# A nanobody against a Chloroflexota antibiotic biosynthesis monooxygenase

The target was an antibiotic biosynthesis monooxygenase from a Chloroflexota bacterium.

Target sequence: MKSSVAEGLYMAEHASIVRLTRFQPASGKRDELIRRLVDGAEGIRELEGCFGAQICTVRENPDVIVAISRWASQAAVDNFLRTTEAQRAEVAKLTATPPSVEHLISAT

Starting nanobody, numbered sequentially along the chain: QVQLVESGGGLVQAEGSLRLSCLVSGDVENFNVIGWYRQAPGKQREFVARIVFDVVKTYADSVRGRFTISKDNSKKTLYLQMGSLQPEDTAVYYCRLGSRGDYWGQGTQVTVSS

Backbone model:
Amino acid sequence: MKSSVAEGLYMAEHASIVRLTRFQPASGKRDELIRRLVDGAEGIRELEGCFGAQICTVRENPDVIVAISRWASQAAVDNFLRTTEAQRAEVAKLTATPPSVEHLISAT
Amino acid sequence: QVQLVESGGGLVQAEGSLRLSCLVSGDVENFNVIGWYRQAPGKQREFVARIVFDVVKTYADSVRGRFTISKDNSKKTLYLQMGSLQPEDTAVYYCRLGSRGDYWGQGTQVTVSS
Repeated sequence: MKSSVAEGLYMAEHASIVRLTRFQPASGKRDELIRRLVDGAEGIRELEGCFGAQICTVRENPDVIVAISRWASQAAVDNFLRTTEAQRAEVAKLTATPPSVEHLISAT
Repeated sequence: QVQLVESGGGLVQAEGSLRLSCLVSGDVENFNVIGWYRQAPGKQREFVARIVFDVVKTYADSVRGRFTISKDNSKKTLYLQMGSLQPEDTAVYYCRLGSRGDYWGQGTQVTVSS
């Protein structure tokens, strides 16, 4: 009974999987990390099965950068991972700790 | 400043072939998305083909199997090999680079006579 954004997502074209990655930039690397992620998101949006990609900063914790991408299926995510392996390895060099990843599945 | 210059267009008979080139000059931040679009008279510009992350090639359904996109990173050149051309392929063909926004060439005319 909670009418929600989740219901709107099902009534409109929506992602089966949302991939959320949190990054902590290495000292002095924040601007470069953001630039690399934004450039990557431009390419990710062109991949089959991607409904969107966005790079965000976190208001409550400005040292954290979040990448959010929305995917039609696990197959689309798997292709993204295979396609971007080298780029993701270069991005990881700009981080203080390994990026944390969550794959979110619609609760309904 | 980034420039994209297309070449290789021209007049060709139906069922013929052409190879288009797009030379990218200037300092670009990345080449993650590069491709071809076309615009026929009186129609909206439409997608033809693109390469993403140097490896993923995607084609419009109308050209799949007839056109092949490729690039040579050492020459900063994008190619479109067009085969089995039909009059419906007549258009101005544009190169596009998606790097911090969009860069477009000025286009090269392809005319396919029946």

All structures and binding outcomes described here were computed, and none was measured.

## 1. R50->Q

The mutant carrying R50->Q, in the nanobody's CDR2, was predicted to bind more weakly than the starting design. R50 had lain against target E46 and formed a salt bridge with it. Glutamine is shorter and uncharged, so it could not reproduce that pairing, which may explain the loss. The mutant could not be placed reliably on the target, and the starting sequence remained the working design.

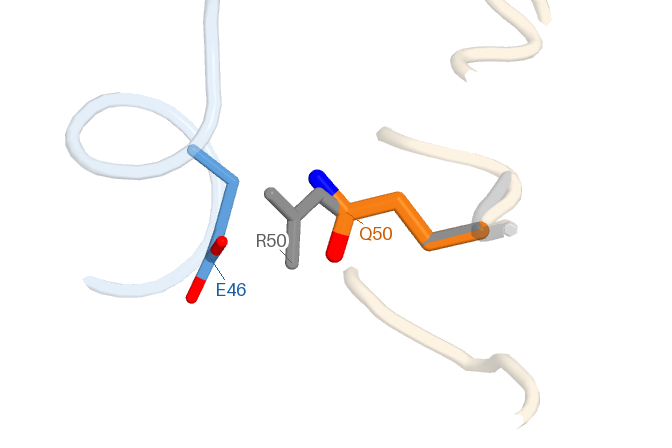
R50->Q laid onto the earlier design's pose near target E46, with the old side chain gray, the new one orange and the target's residues blue. These views use one predicted model apiece and draw its polar contacts as dashes; a bond that most other predictions lack is treated as absent in the text.

## 2. V33->Y

V33->Y, in CDR1, was inferior by the score and was not kept. The nanobody's small, branched valine had rested against target E46. No dependable binding arrangement emerged for the mutant, so its contacts were unknown, but a plausible reading was that the much larger tyrosine ring did not fit so close to the target's helix.

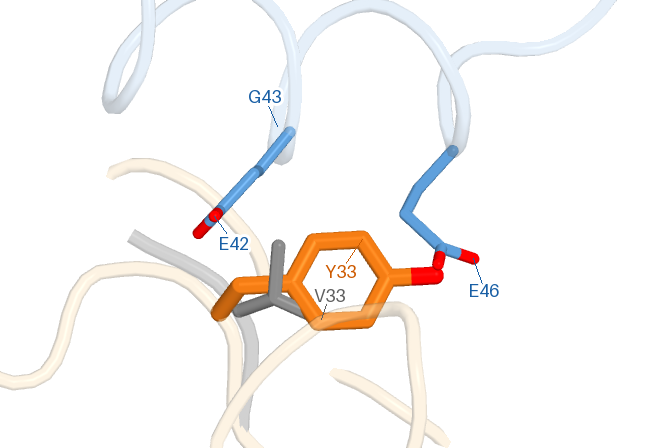
V33->Y laid onto the earlier design's pose, with target E42, G43 and E46.

## 3. F53->A

With F53->A in CDR2, the nanobody was predicted to bind more weakly. Its phenylalanine had touched target G43, I44, L47, T83, T84 and Q87, bridging two helical stretches. Glycine has no side chain and can leave room for a ring to lie close against a helix. Alanine's methyl group probably left most of that surface uncovered, although the mutant's position was too uncertain to confirm this. F53 was retained.

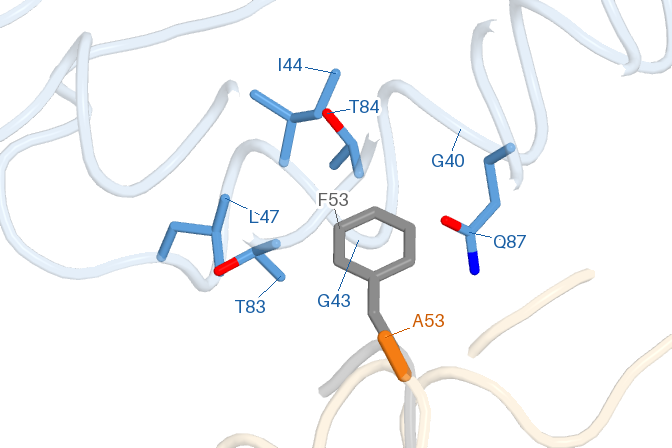
F53->A laid onto the earlier design's pose, with target G40, G43, I44, L47, T83, T84 and Q87.

## 4. R100->T

The CDR3 mutation R100->T left predicted binding about the same. Nanobody R100 had packed against target R35 and D39, formed a salt bridge with D39 and made a backbone hydrogen bond to E42. Threonine offered only a backbone hydrogen bond to D39.

However, two like-charge encounters also disappeared, one between R100 and target R35 and another between nanobody E29 and target D39. Relief of repulsion may have offset the lost attraction. The working design kept its arginine.

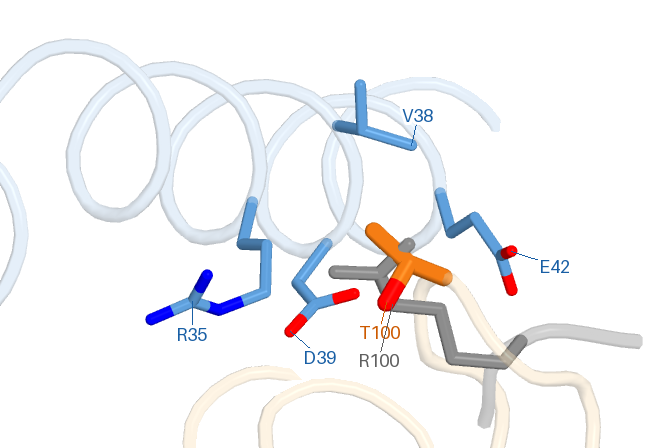
R100->T, with target R35, V38, D39 and E42.

## 5. V56->N

V56->N, in CDR2, produced a mutant that was predicted to bind far more tightly. Valine had packed against target L47 and T83. Asparagine preserved both contacts and added a hydrogen bond to target N79, which valine's hydrocarbon side chain could not form.

Nearby, nanobody V52 lost contact with target E46, and nanobody F53 with target L47. The gain despite these losses suggested that the site suited a compact side chain able both to pack and to hydrogen-bond. This mutant became the working design.

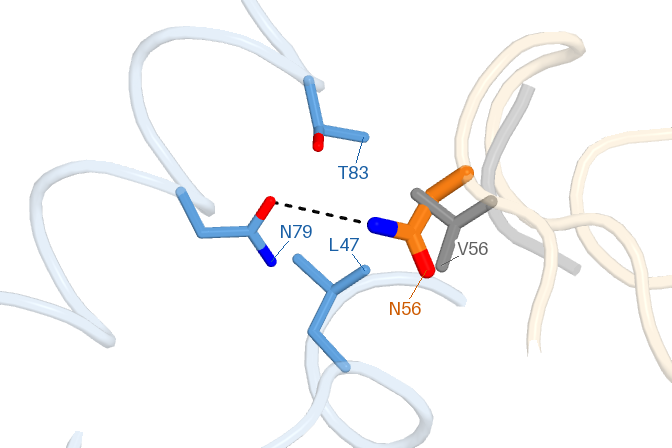
V56->N, with target L47, N79 and T83.

## 6. R96->H

Far weaker binding was predicted for R96->H in CDR3. Nanobody R96 had formed a salt bridge with target E46, whereas histidine, shorter and mostly neutral, made no lasting contact with the target. The disturbance extended to CDR2, where V52 lost target L47 and N56 lost both its hydrogen bond to target N79 and its packing on T83. The salt bridge therefore seemed to help seat the wider interface, and R96 stayed.

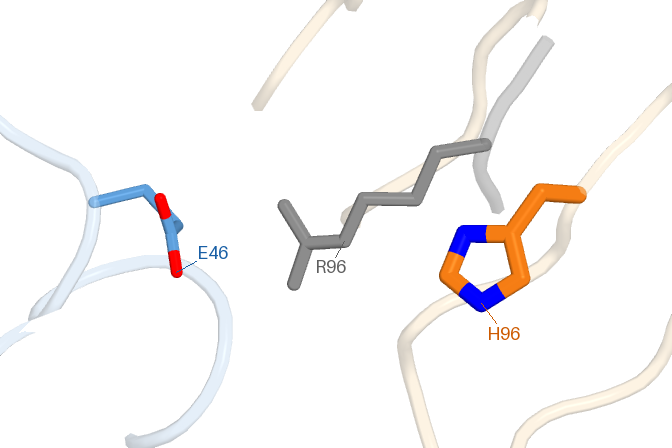
R96->H, with target E46.

## 7. F53->L

By the score, the CDR2 mutant F53->L was inferior to the working design. There the phenylalanine covered target G40, G43, I44, T83, T84 and Q87, while leucine reached only T83 and Q87. Nanobody R100 also lost its backbone hydrogen bond to target E42. Leucine is hydrophobic, but it apparently lacked the reach and flat face needed to span both helices. The mutation was discarded.

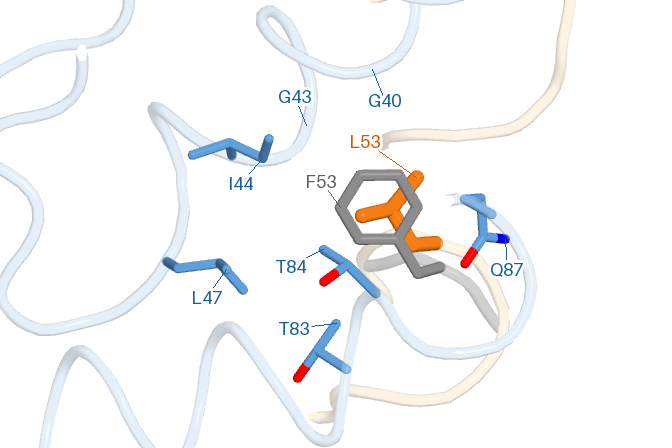
F53->L, with target G40, G43, I44, T83, T84 and Q87.

## 8. N56->Y

The mutant with N56->Y in CDR2 was predicted to bind much more weakly and was set aside. Tyrosine kept asparagine's contact with target L47 but lost the packing on T83 and the hydrogen bond to N79. Although nanobody F53 regained target L47, the salt bridges from nanobody R96 to target E46 and from nanobody R100 to target D39 both broke. The bulky ring probably shifted the nanobody, and its hydroxyl did not stand in for the amide.

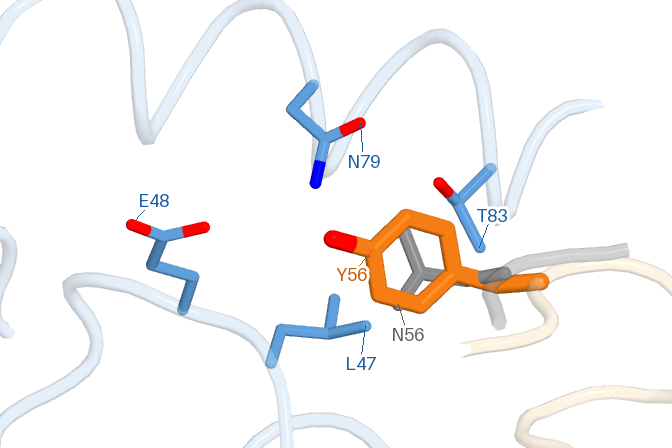
N56->Y, with target L47, E48, N79 and T83.

## 9. F53->I

F53->I, in CDR2, also ranked as inferior by the score. Like leucine, isoleucine touched target T83 and Q87 but gave up the ring's contacts with G40, G43, I44 and T84. A new hydrogen bond from nanobody N30 to target E42 evidently did not compensate. Together, the alanine, leucine and isoleucine mutants suggested that this patch needed a broad side chain as well as a nonpolar one. The working design kept F53.

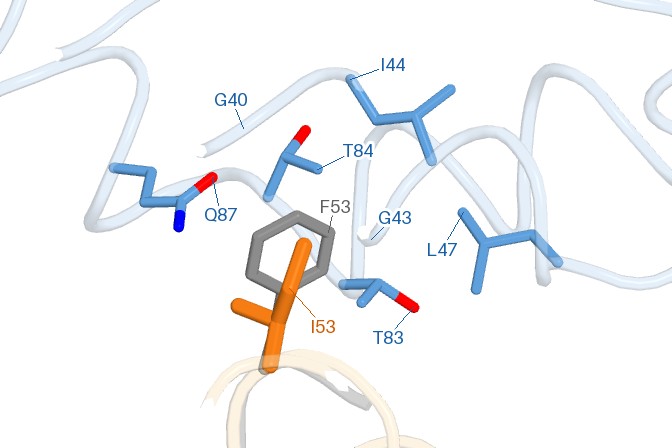
F53->I, with target G40, G43, I44, T83, T84 and Q87.

## 10. V52->Y

Introducing V52->Y into CDR2 gave a mutant that was far inferior by the score. Valine had been packed against target G43 and L47, and tyrosine lay against E46 and L47 instead. Its neighbors in the nanobody paid a price: R50 lost its salt bridge with target E46, and N56 lost contact with target L47. The ring probably crowded surfaces that those residues also used, and the mutation was not adopted.

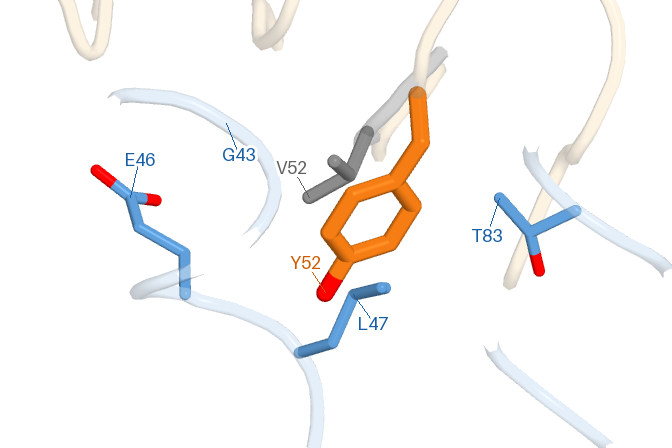
V52->Y, with target G43, E46, L47 and T83.

## 11. N56->L

The CDR2 mutation N56->L was predicted to make the nanobody bind far more weakly. Asparagine had packed against target L47 and T83 while hydrogen-bonding to N79. Leucine has a similar shape but no polar group, and the mutant yielded no trustworthy model of the complex. Valine, tyrosine and leucine had now all fared much worse than asparagine, which pointed to the value of a short polar side chain here. N56 remained.

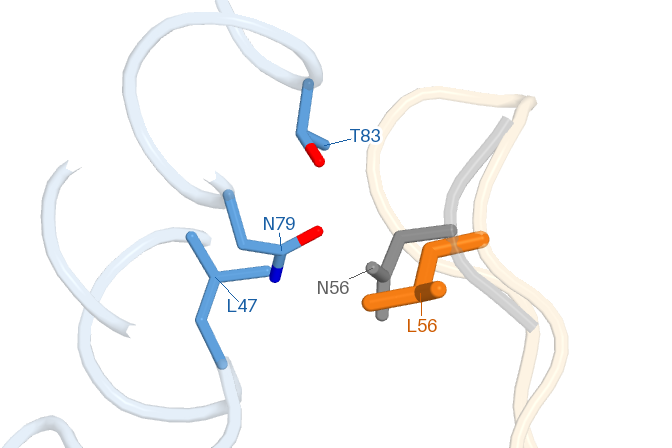
N56->L laid onto the earlier design's pose, with target L47, N79 and T83.

## 12. V52->I

V52->I, in CDR2, was predicted to bind more tightly than the working design and replaced it. With one more carbon, the side chain moved from target G43 and L47 to E46 and L47. Tyrosine had touched the same pair, but isoleucine did so without costing its neighbors any contacts. The likely advantage was a snugger fit against the target's leucine and the hydrocarbon stem of its glutamate, achieved without crowding.

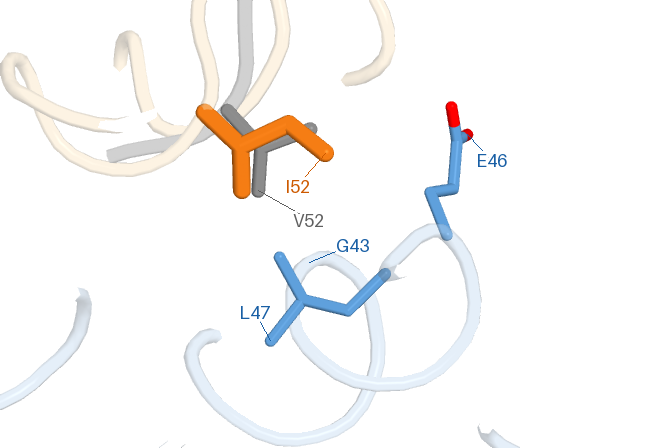
V52->I, with target G43, E46 and L47.

## 13. T58->E

The mutant bearing T58->E in CDR2 proved far inferior by the score. Threonine had made no persistent contact with the target, and glutamate only grazed target E48. Nanobody R50 gained a hydrogen bond to the backbone of target E46, but nanobody N30 and N56 lost their packing on target D39 and L47, respectively. Repulsion between the glutamates may have contributed, though so faint a contact did not fully explain so large a loss. T58 was kept.

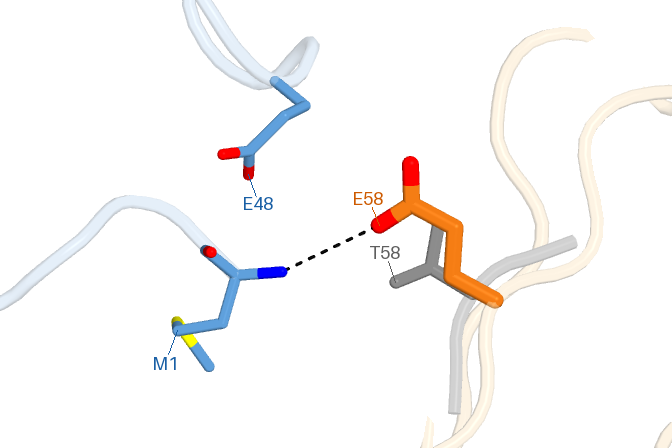
T58->E, with target M1 and E48.

## 14. N32->Y

Predicted binding was essentially unchanged by N32->Y in CDR1. The nanobody's asparagine had hydrogen-bonded to the backbone of target D39, whereas tyrosine packed against target D39, G40 and Q87. There was evidently room for a ring here, but the added packing seemed only to balance the lost hydrogen bond. The mutation was not carried forward.

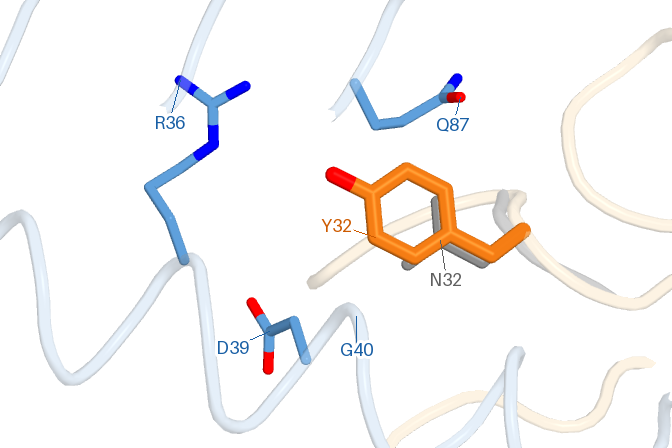
N32->Y, with target R36, D39, G40 and Q87.

## 15. V55->T

V55->T, in CDR2, was neither clearly superior nor clearly inferior by the score. Valine had rested on target T83. Threonine, which has nearly the same shape with a hydroxyl in place of a methyl group, hydrogen-bonded to that residue's backbone instead. The two interactions appeared to be of similar worth, perhaps because a hydroxyl must give up bonds to water to form a new one. The working design retained V55.

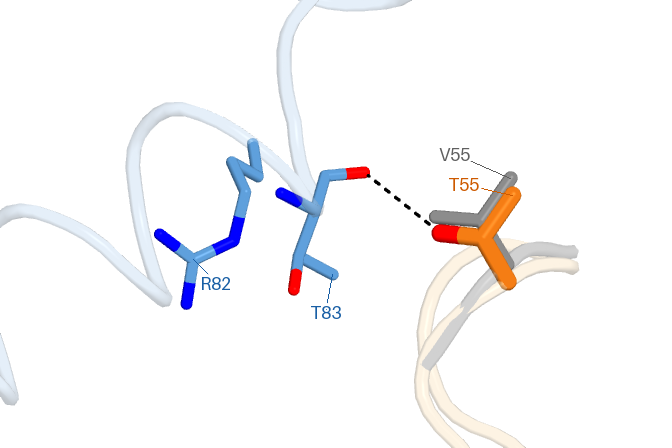
V55->T, with target R82 and T83.

## 16. N30->H

With the CDR1 mutation N30->H, the nanobody was predicted to bind more weakly. Asparagine had lain against target D39, while histidine found no stable partner on the target. The larger, more rigid ring may have suited the loop or its surroundings less well, although the contacts alone did not establish the cause. This mutant was dropped.

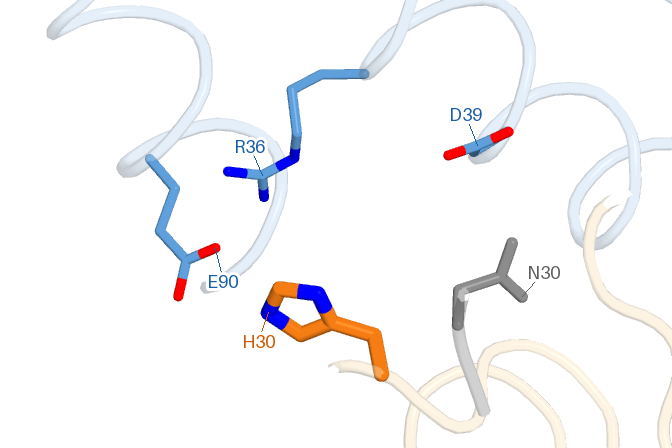
N30->H, with target R36, D39 and E90.

## 17. I52->D

I52->D, in CDR2, was predicted to bind far more weakly. Isoleucine had fitted against target E46 and L47. Aspartate in the same place would have set a negative charge beside a glutamate and a hydrophobic leucine, and both pairings are generally unfavorable. This explanation remained an inference, because the mutant had no well-defined position on the target. I52 stayed in the working design.

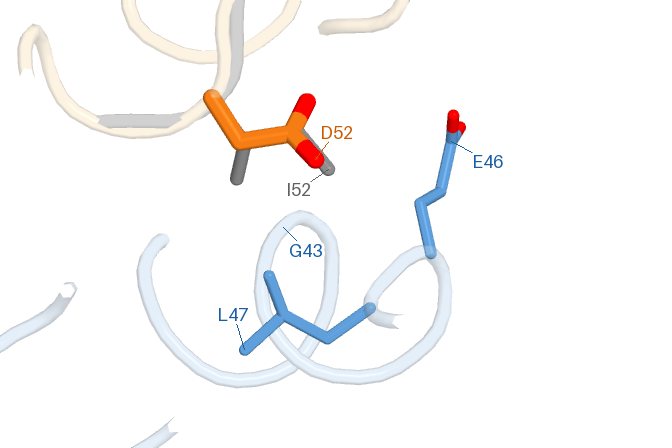
I52->D laid onto the earlier design's pose, with target G43, E46 and L47.

## 18. G98->L

The CDR3 mutant G98->L was superior by the score and became the working design. Glycine had only brushed target E42, whereas leucine packed against both E42 and E46. These glutamates lie one helical turn apart, and their hydrocarbon stems can offer a nonpolar surface despite their charged tips. Leucine probably filled space that glycine had left empty. Nanobody N30 lost its packing on target D39, so that contact appeared dispensable in this mutant.

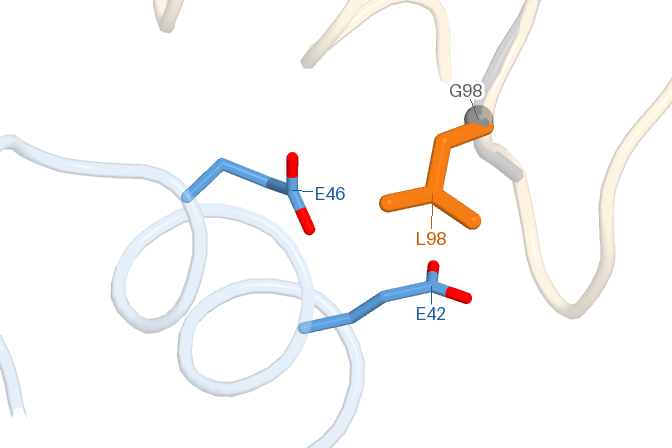
G98->L, with target E42 and E46.

## The resulting design

The best design combined V56->N, V52->I and G98->L. It was predicted to bind far more tightly than the starting nanobody, and its interface was modelled with confidence.

Its sequence was: QVQLVESGGGLVQAEGSLRLSCLVSGDVENFNVIGWYRQAPGKQREFVARIIFDVNKTYADSVRGRFTISKDNSKKTLYLQMGSLQPEDTAVYYCRLLSRGDYWGQGTQVTVSS

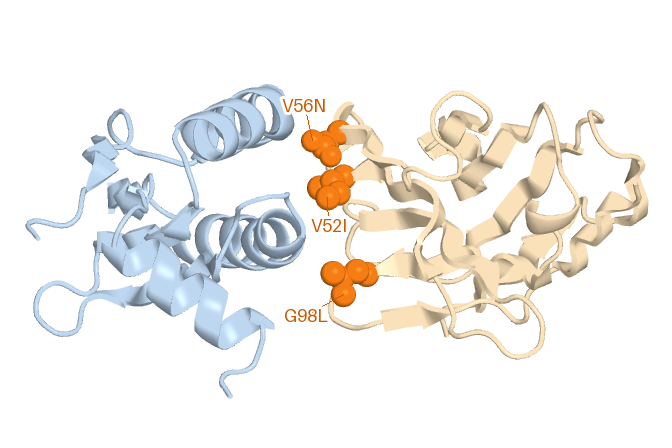
The whole final complex, with the target pale blue, the nanobody pale orange and the side chains that differ from the start shown as orange spheres.

## What the target favored

The predictions favored a nanobody that gathered around target E46, pairing with its charge through R96 and packing around it with V33, I52 and L98. Nanobody position 52 did best with a medium-sized branched hydrophobe against target E46 and L47, and position 98 gained from a leucine across target E42 and E46. Arginine was also preferred to glutamine at nanobody position 50, although its salt bridge was not among the final contacts.

The adjoining surface favored the broad aromatic ring of nanobody F53, spanning target G40, G43, I44, T83, T84 and Q87. Nanobody position 56 called for a compact amide, which in the final design packed against target L47 and T83 and hydrogen-bonded to N79 and T83. Positions 32, 55 and 100 of the nanobody each tolerated the one alternative tried, without benefit.

The predictions argued against tyrosine at nanobody positions 33, 52 and 56, smaller aliphatic side chains at 53, nonpolar ones at 56, and histidine at 30 or 96. They also disfavored acidic residues at 52 and 58, near the target's E46 and E48. Added bulk was favored where it appeared to fill a gap while leaving the central contacts intact.